Side-chain edits in a minibinder against an integrating conjugative element protein

The starting design is a helical minibinder of 68 residues, set against a mostly helical face of its target, an integrating conjugative element protein from Pseudomonadota.

Starting design: NPPTTAERLFDDVSRLMPTPAAGRREIGRMRRRAARLGSPTLQRLIRQIEFAFLFLQIGREQDRRAAQ

Target: MLVITDSRHPVKTMGGERLIELDEAYRIEAELSAELPAEPEQATVLVKRRLNSGGTDLQRRIASAYQGVTDAWSLGITSIPAVVVDQRYVVYGEPDVARAVARIEQHRRAQP

In silico complex, binder last:
Amino acid sequence: MLVITDSRHPVKTMGGERLIELDEAYRIEAELSAELPAEPEQATVLVKRRLNSGGTDLQRRIASAYQGVTDAWSLGITSIPAVVVDQRYVVYGEPDVARAVARIEQHRRAQP
Amino acid sequence: NPPTTAERLFDDVSRLMPTPAAGRREIGRMRRRAARLGSPTLQRLIRQIEFAFLFLQIGREQDRRAAQ
Repeated sequence: MLVITDSRHPVKTMGGERLIELDEAYRIEAELSAELPAEPEQATVLVKRRLNSGGTDLQRRIASAYQGVTDAWSLGITSIPAVVVDQRYVVYGEPDVARAVARIEQHRRAQP
Repeated sequence: NPPTTAERLFDDVSRLMPTPAAGRREIGRMRRRAARLGSPTLQRLIRQIEFAFLFLQIGREQDRRAAQ
């Protein structure tokens, strides 16, 4: 089960869900781009150095954040918050994840 | 060839965009889809993917120059 949101759309989690915070990709971008020199070649060297020197914590943050972004894109998420079950059933605009899941399960039981 | 440091850091995006030309084509496809749907969320996702693509290009170029 997947939940996609950001800091402007707080959600009430239920546990066991994978949470994608779209702000995380933005925060990583800001950290990598912070205080770059105006010269493009110097900026490139600094960004490369930041990518290489960030350690395992930065690697985990990047891998998790951007995998989440690509997953949201592949699912065609058009609004947030979004709750996704089985990569197929989506509820938008319900900040209580347990309620969103209940609505999905009710919908699934009504199908053949 | 083994993946570069940048490719390991941005694993999912690097698979979608293995070369600069492939990345430009993929971003073009994404922009056309987002325009058809008119979704600010999709536009946000594309911008985030474009940013990751920029860092991949930087890291790949630096790794290429270091190997010379």

The binder's fourth helix supplies most of the interface, running from target T78 past W73 and V69 to L51 and K48. Binder M30 and R33 also meet target W73, while binder L9 and F10 lie against target I62. All structures and outcomes here are computed predictions, untested by experiment. Each candidate is made from, and compared with, the best design so far, called the template.

1. Problem: Binder R33 rests on target W73, I58 meets target T44 and K48, and G59 grazes that lysine. What follows from R to F at position 33, I to V at 58 and G to A at 59? Solution: A large predicted loss. The candidate has no reliable placement on the target, and no single edit can be blamed.

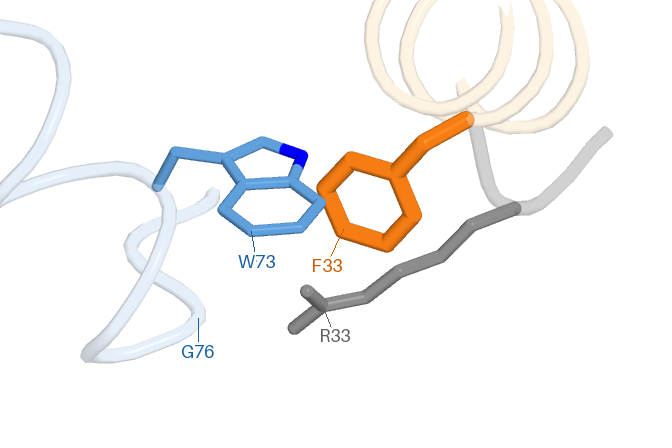
R to F at position 33 beside target W73 and G76, with the old side chain gray, the new one orange and target residues blue. Here and below, any dashes link polar atoms that lie close in one sampled model; the text follows the consensus of the predictions, so the two can differ.

2. Problem: Binder V13 only brushes target T70. What does V to L at position 13 do? Solution: It is expected to hurt badly in this template. The binding mode becomes uncertain, which valine's marginal contact does not explain.

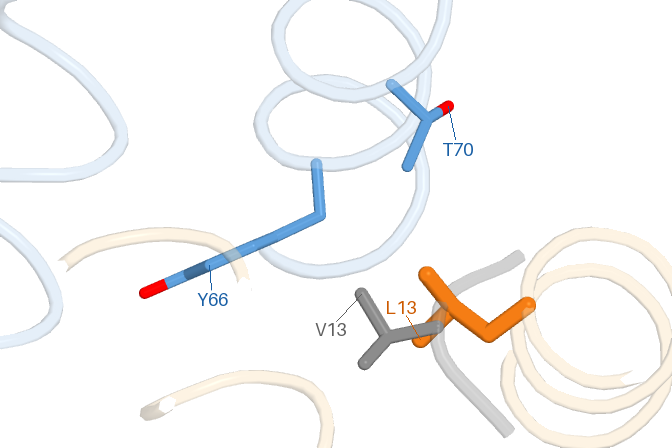
V to L at position 13, with target Y66 and T70.

3. Problem: Binder F10 lies against target I62 and Y66, I49 lies against target V69 and W73, and D63 has no lasting contact. How do F to M at position 10, I to H at 49 and D to S at 63 fare? Solution: This candidate is expected to be a much weaker binder. No dependable complex emerges. Polar histidine may suit the hydrophobic patch poorly, though its effect is not isolated.

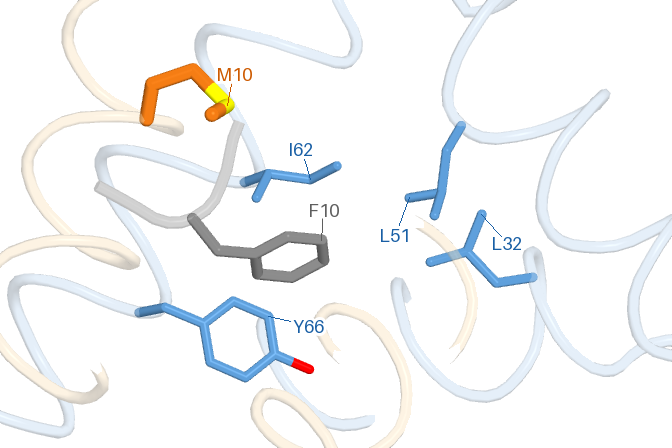
F to M at position 10, overlaid on the template's pose, with target L32, L51, I62 and Y66.

4. Problem: Binder D12 touches target Q67 and hydrogen-bonds to T70, near the like-charged D71. Binder M30 meets target W73, and Q48 hydrogen-bonds to the target's L22 backbone while touching A25 and V69. What about D to N at position 12, M to F at 30 and Q to L at 48? Solution: The combination is predicted to be very damaging. Its placement is unresolved. Leucine's side chain cannot form glutamine's hydrogen bond, one possible cause among several.

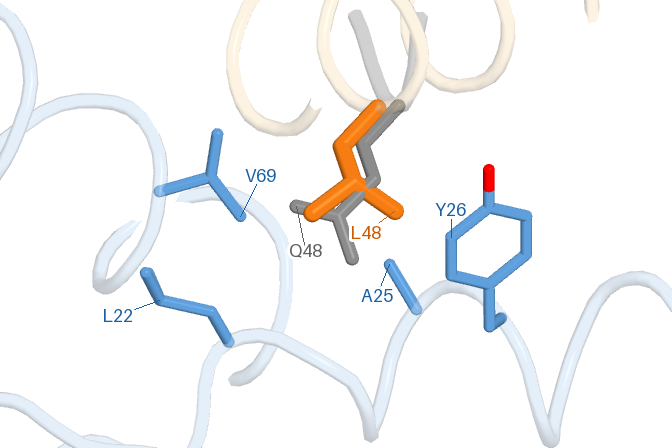
Q to L at position 48, with target L22, A25, Y26 and V69.

5. Problem: Binder I49 sits against target V69 and W73. What comes of I to V at position 49? Solution: The predicted effect is strongly negative. The binder can no longer be placed with confidence. Valine is one carbon smaller, so this patch may need isoleucine's full reach.

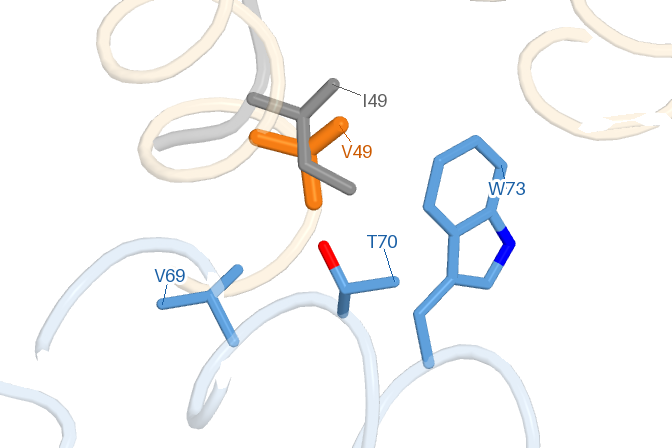
I to V at position 49, with target V69, T70 and W73.

6. Problem: Binder I46 leans on target W73. What comes of I to V at position 46? Solution: A large predicted gain, and this candidate becomes the template. V46 still meets W73, while binder F55 gains contact with target E29 and binder D12 stops packing against target Q67. The smaller side chain may let the helix settle better, although the contacts alone do not explain so large an effect.

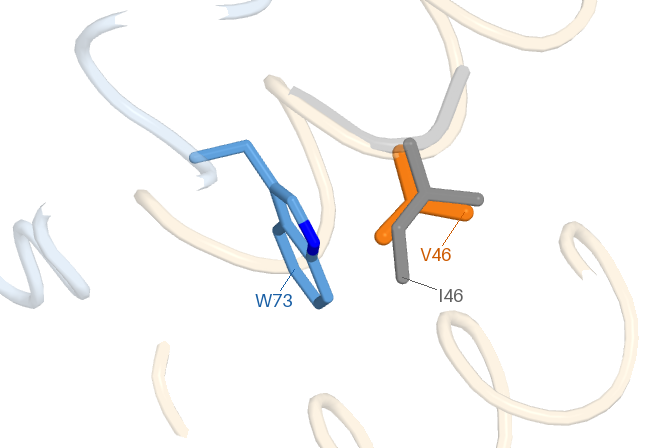
I to V at position 46, with target W73.

7. Problem: Binder V13 grazes target T70, Q48 bonds to the target's L22 backbone and touches A25 and V69, and Q62 meets target K48. How do V to L at position 13, Q to S at 48 and Q to E at 62 fare? Solution: Together they are expected to hurt greatly. L13 still only grazes T70, E62 forms a salt bridge with K48, and S48 keeps just V69. Binder L9 shifts, and binder F10 loses target L51 and I62. Serine is probably too short for the backbone bond, which may contribute.

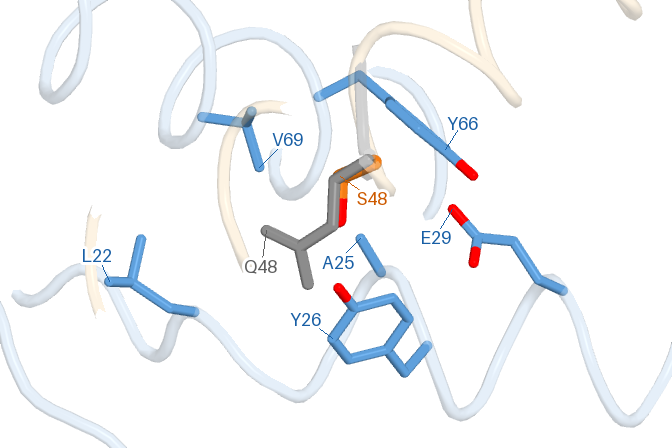
Q to S at position 48, with target L22, A25, V69 and their neighbours.

8. Problem: Binder L42 nestles against target W73, I77 and T78. What does L to A at position 42 do? Solution: The candidate is expected to be a weaker binder. A42 only skims W73 and I77, and binder T41 loses target I77, although binder A34 now reaches W73. A lone methyl group probably leaves this corner underfilled.

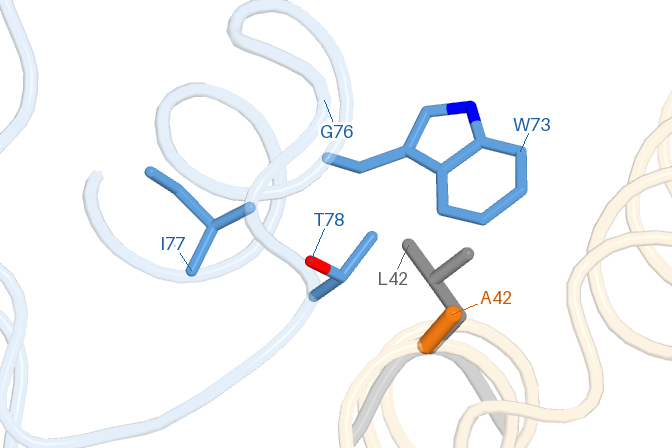
L to A at position 42, with target W73, G76, I77 and T78.

9. Problem: Binder M30, A52 and Q62 touch target W73, Y66 and K48, respectively. What follows from M to Y at position 30, A to E at 52 and Q to E at 62? Solution: The predicted loss is severe. No trustworthy arrangement is found. Crowding a charged glutamate against Y66 is a plausible cause, but the other edits could also matter.

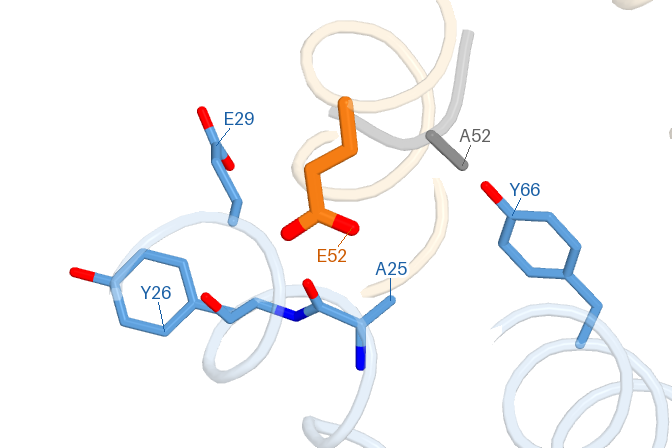
A to E at position 52, with target A25, Y26, E29 and Y66.

10. Problem: Binder F10 contacts target L51, I62 and Y66; Q48 contacts target L22, A25 and V69; and I49 contacts target V69 and W73. What about F to L at position 10, Q to K at 48 and I to L at 49? Solution: These edits are predicted to be highly damaging. The docking is uncertain, perhaps because several fitted side chains change shape at once.

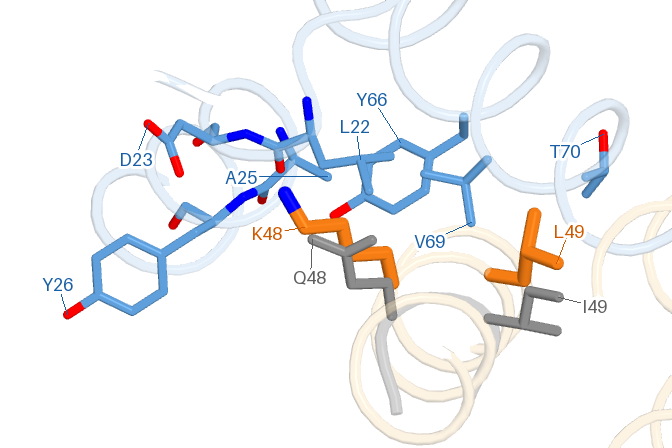
Q to K at position 48 and I to L at 49, overlaid on the template's pose, with target residues including L22, A25 and V69.

11. Problem: Binder V13 brushes target T70, F55 lies against target E29, L32 and V47, and G59 has no stable partner. How do V to L at position 13, F to L at 55 and G to F at 59 fare? Solution: The set is predicted to be advantageous, giving a new template. L13 sits against T70, L55 meets target L32, L51 and I62, and binder F59 and I58 both reach L51. Binder T41 gains a hydrogen bond to the target's T78 backbone, while binder D12 loses its bond to T70. Better hydrophobic cover of L51 may be responsible, but no edit earns sole credit. Since L13 alone fares badly in candidate 2, its effect seems to depend on context.

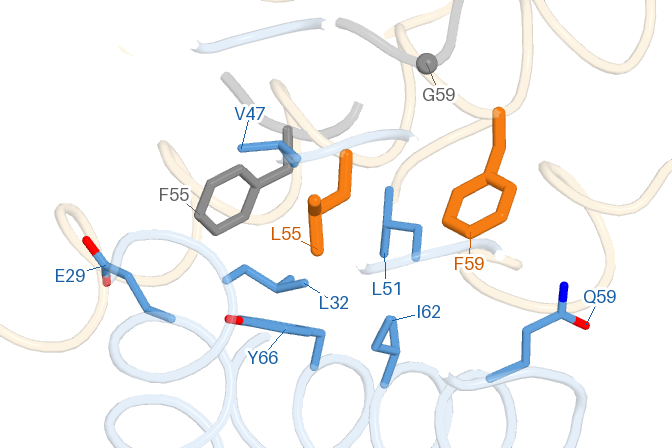
F to L at position 55 and G to F at 59, with target residues including L32, L51 and I62.

12. Problem: Binder L9 touches target Q59. What does L to T at position 9 do? Solution: It is predicted to be tolerated, with no clear change, so the template stays. T9 hydrogen-bonds to Q59 and meets target I62 and A63, perhaps offsetting the loss of leucine's hydrophobic bulk.

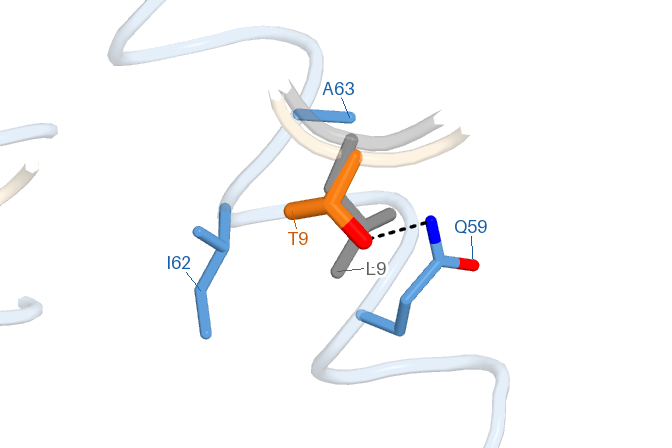
L to T at position 9, with target Q59, I62 and A63.

13. Problem: Binder Q62 now only skims target K48 and N52. What comes of Q to L at position 62? Solution: The predicted effect is neutral, and the edit is not kept. L62 grazes K48, while binder R44 and Q48 pick up target Y26. Position 62 appears too peripheral to matter much here.

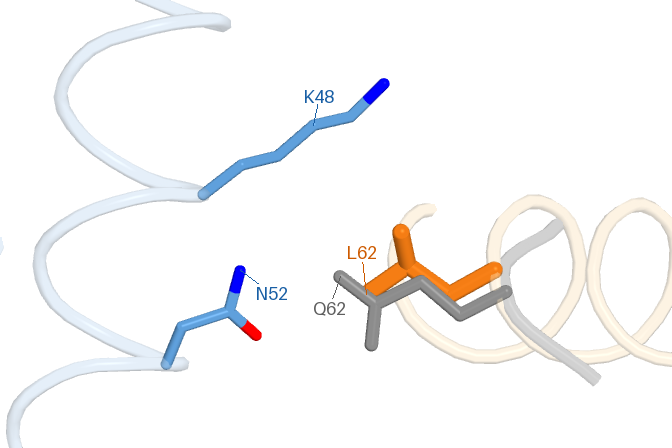
Q to L at position 62, with target K48 and N52.

14. Problem: Binder D11 makes glancing contact with target Q67. What follows from D to N at position 11? Solution: It is expected neither to help nor to hurt, leaving the template unchanged. N11 has no persistent target contact, suggesting that this charge contributes little.

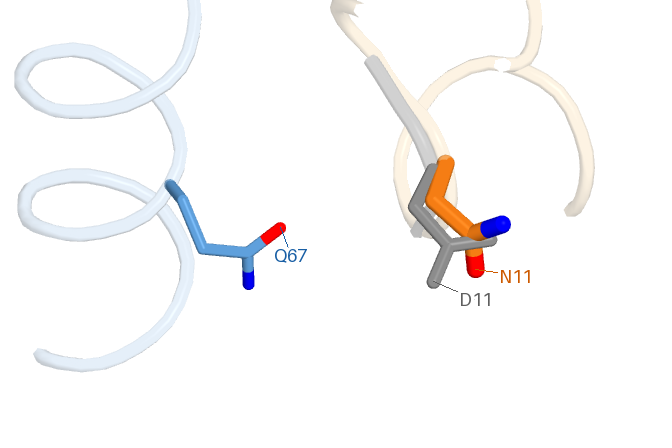
D to N at position 11, with target Q67.

15. Problem: Binder L9 meets target Q59, and L13 meets target T70. Binder R44 touches target L22 and forms salt bridges with D6 and D23. What about L to Y at position 9, L to N at 13 and R to H at 44? Solution: A much weaker binder is expected. Its position on the target is unclear. Histidine, shorter and mostly uncharged, is unlikely to preserve the salt bridges, though the edits cannot be separated.

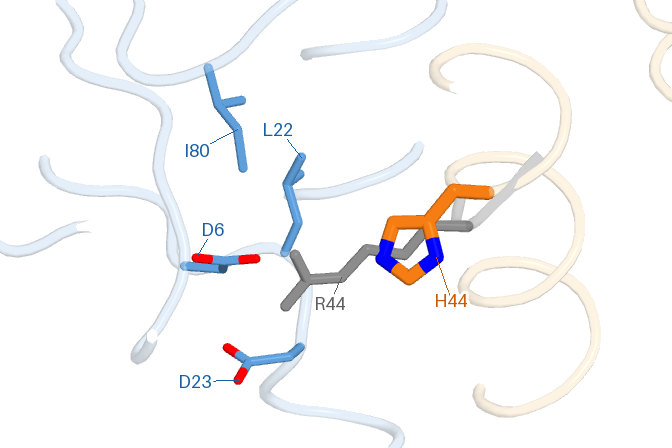
R to H at position 44, with target D6, L22, D23 and I80.

16. Problem: Binder T5 brushes target Q59, M30 rests on target W73, and L42 fits against target W73, G76 and T78. How do T to L at position 5, M to P at 30 and L to Y at 42 fare? Solution: The predicted effect is sharply negative. No credible binding mode remains. Proline may disrupt the third helix, and tyrosine may crowd the target's loop.

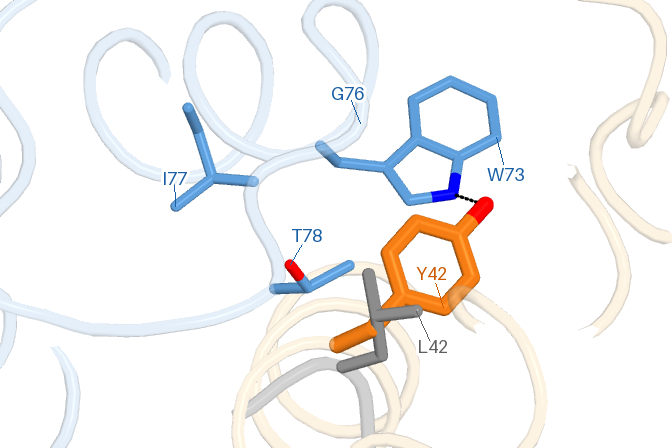
L to Y at position 42, with target W73, G76, I77 and T78.

17. Problem: Binder T41 lies along target I77, T78 and S79, hydrogen-bonding to the T78 backbone. What does T to V at position 41 do? Solution: Predicted binding is about the same, and the template stands. V41 lacks the hydrogen bond but keeps those neighbours and adds target I80, so extra packing may compensate.

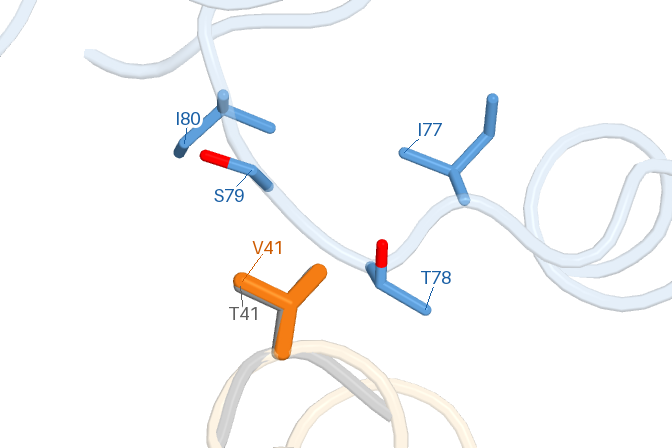
T to V at position 41, with target I77, T78, S79 and I80.

The best design overall is candidate 11, carrying V to L at position 13, I to V at 46, F to L at 55 and G to F at 59. Its interface is modelled with confidence, and it is expected to be a much stronger binder than the start.

Final design: NPPTTAERLFDDLSRLMPTPAAGRREIGRMRRRAARLGSPTLQRLVRQIEFAFLLLQIFREQDRRAAQ

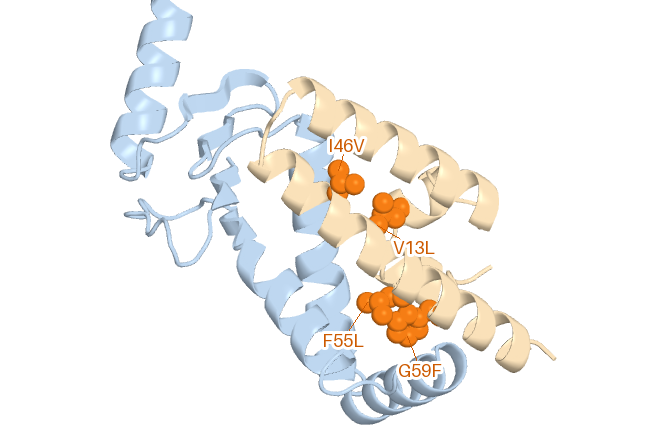
The final complex, with the target pale blue, the binder pale orange and side chains that differ from the start as orange spheres.

The predictions favor a closely fitted hydrophobic surface around target V69 and W73, built from binder L42, L45, V46 and I49. Size matters: valine is preferred at 46, but isoleucine at 49. They also favor a design with binder L55, I58 and F59 around target L51, and binder F10 and the small A52 against target Y66. The best design keeps its polar anchors: binder R44 for target D6 and D23, Q48 for the target's L22 backbone, and S39 and T41 for its T78 backbone, although valine also serves at 41.

Binder positions 9, 11 and 62 show some latitude. The predictions argue against shrinking 42 or 49 and, less certainly because those edits come in groups, against replacing R44 or Q48, putting a charge at 52 or placing proline in the third helix.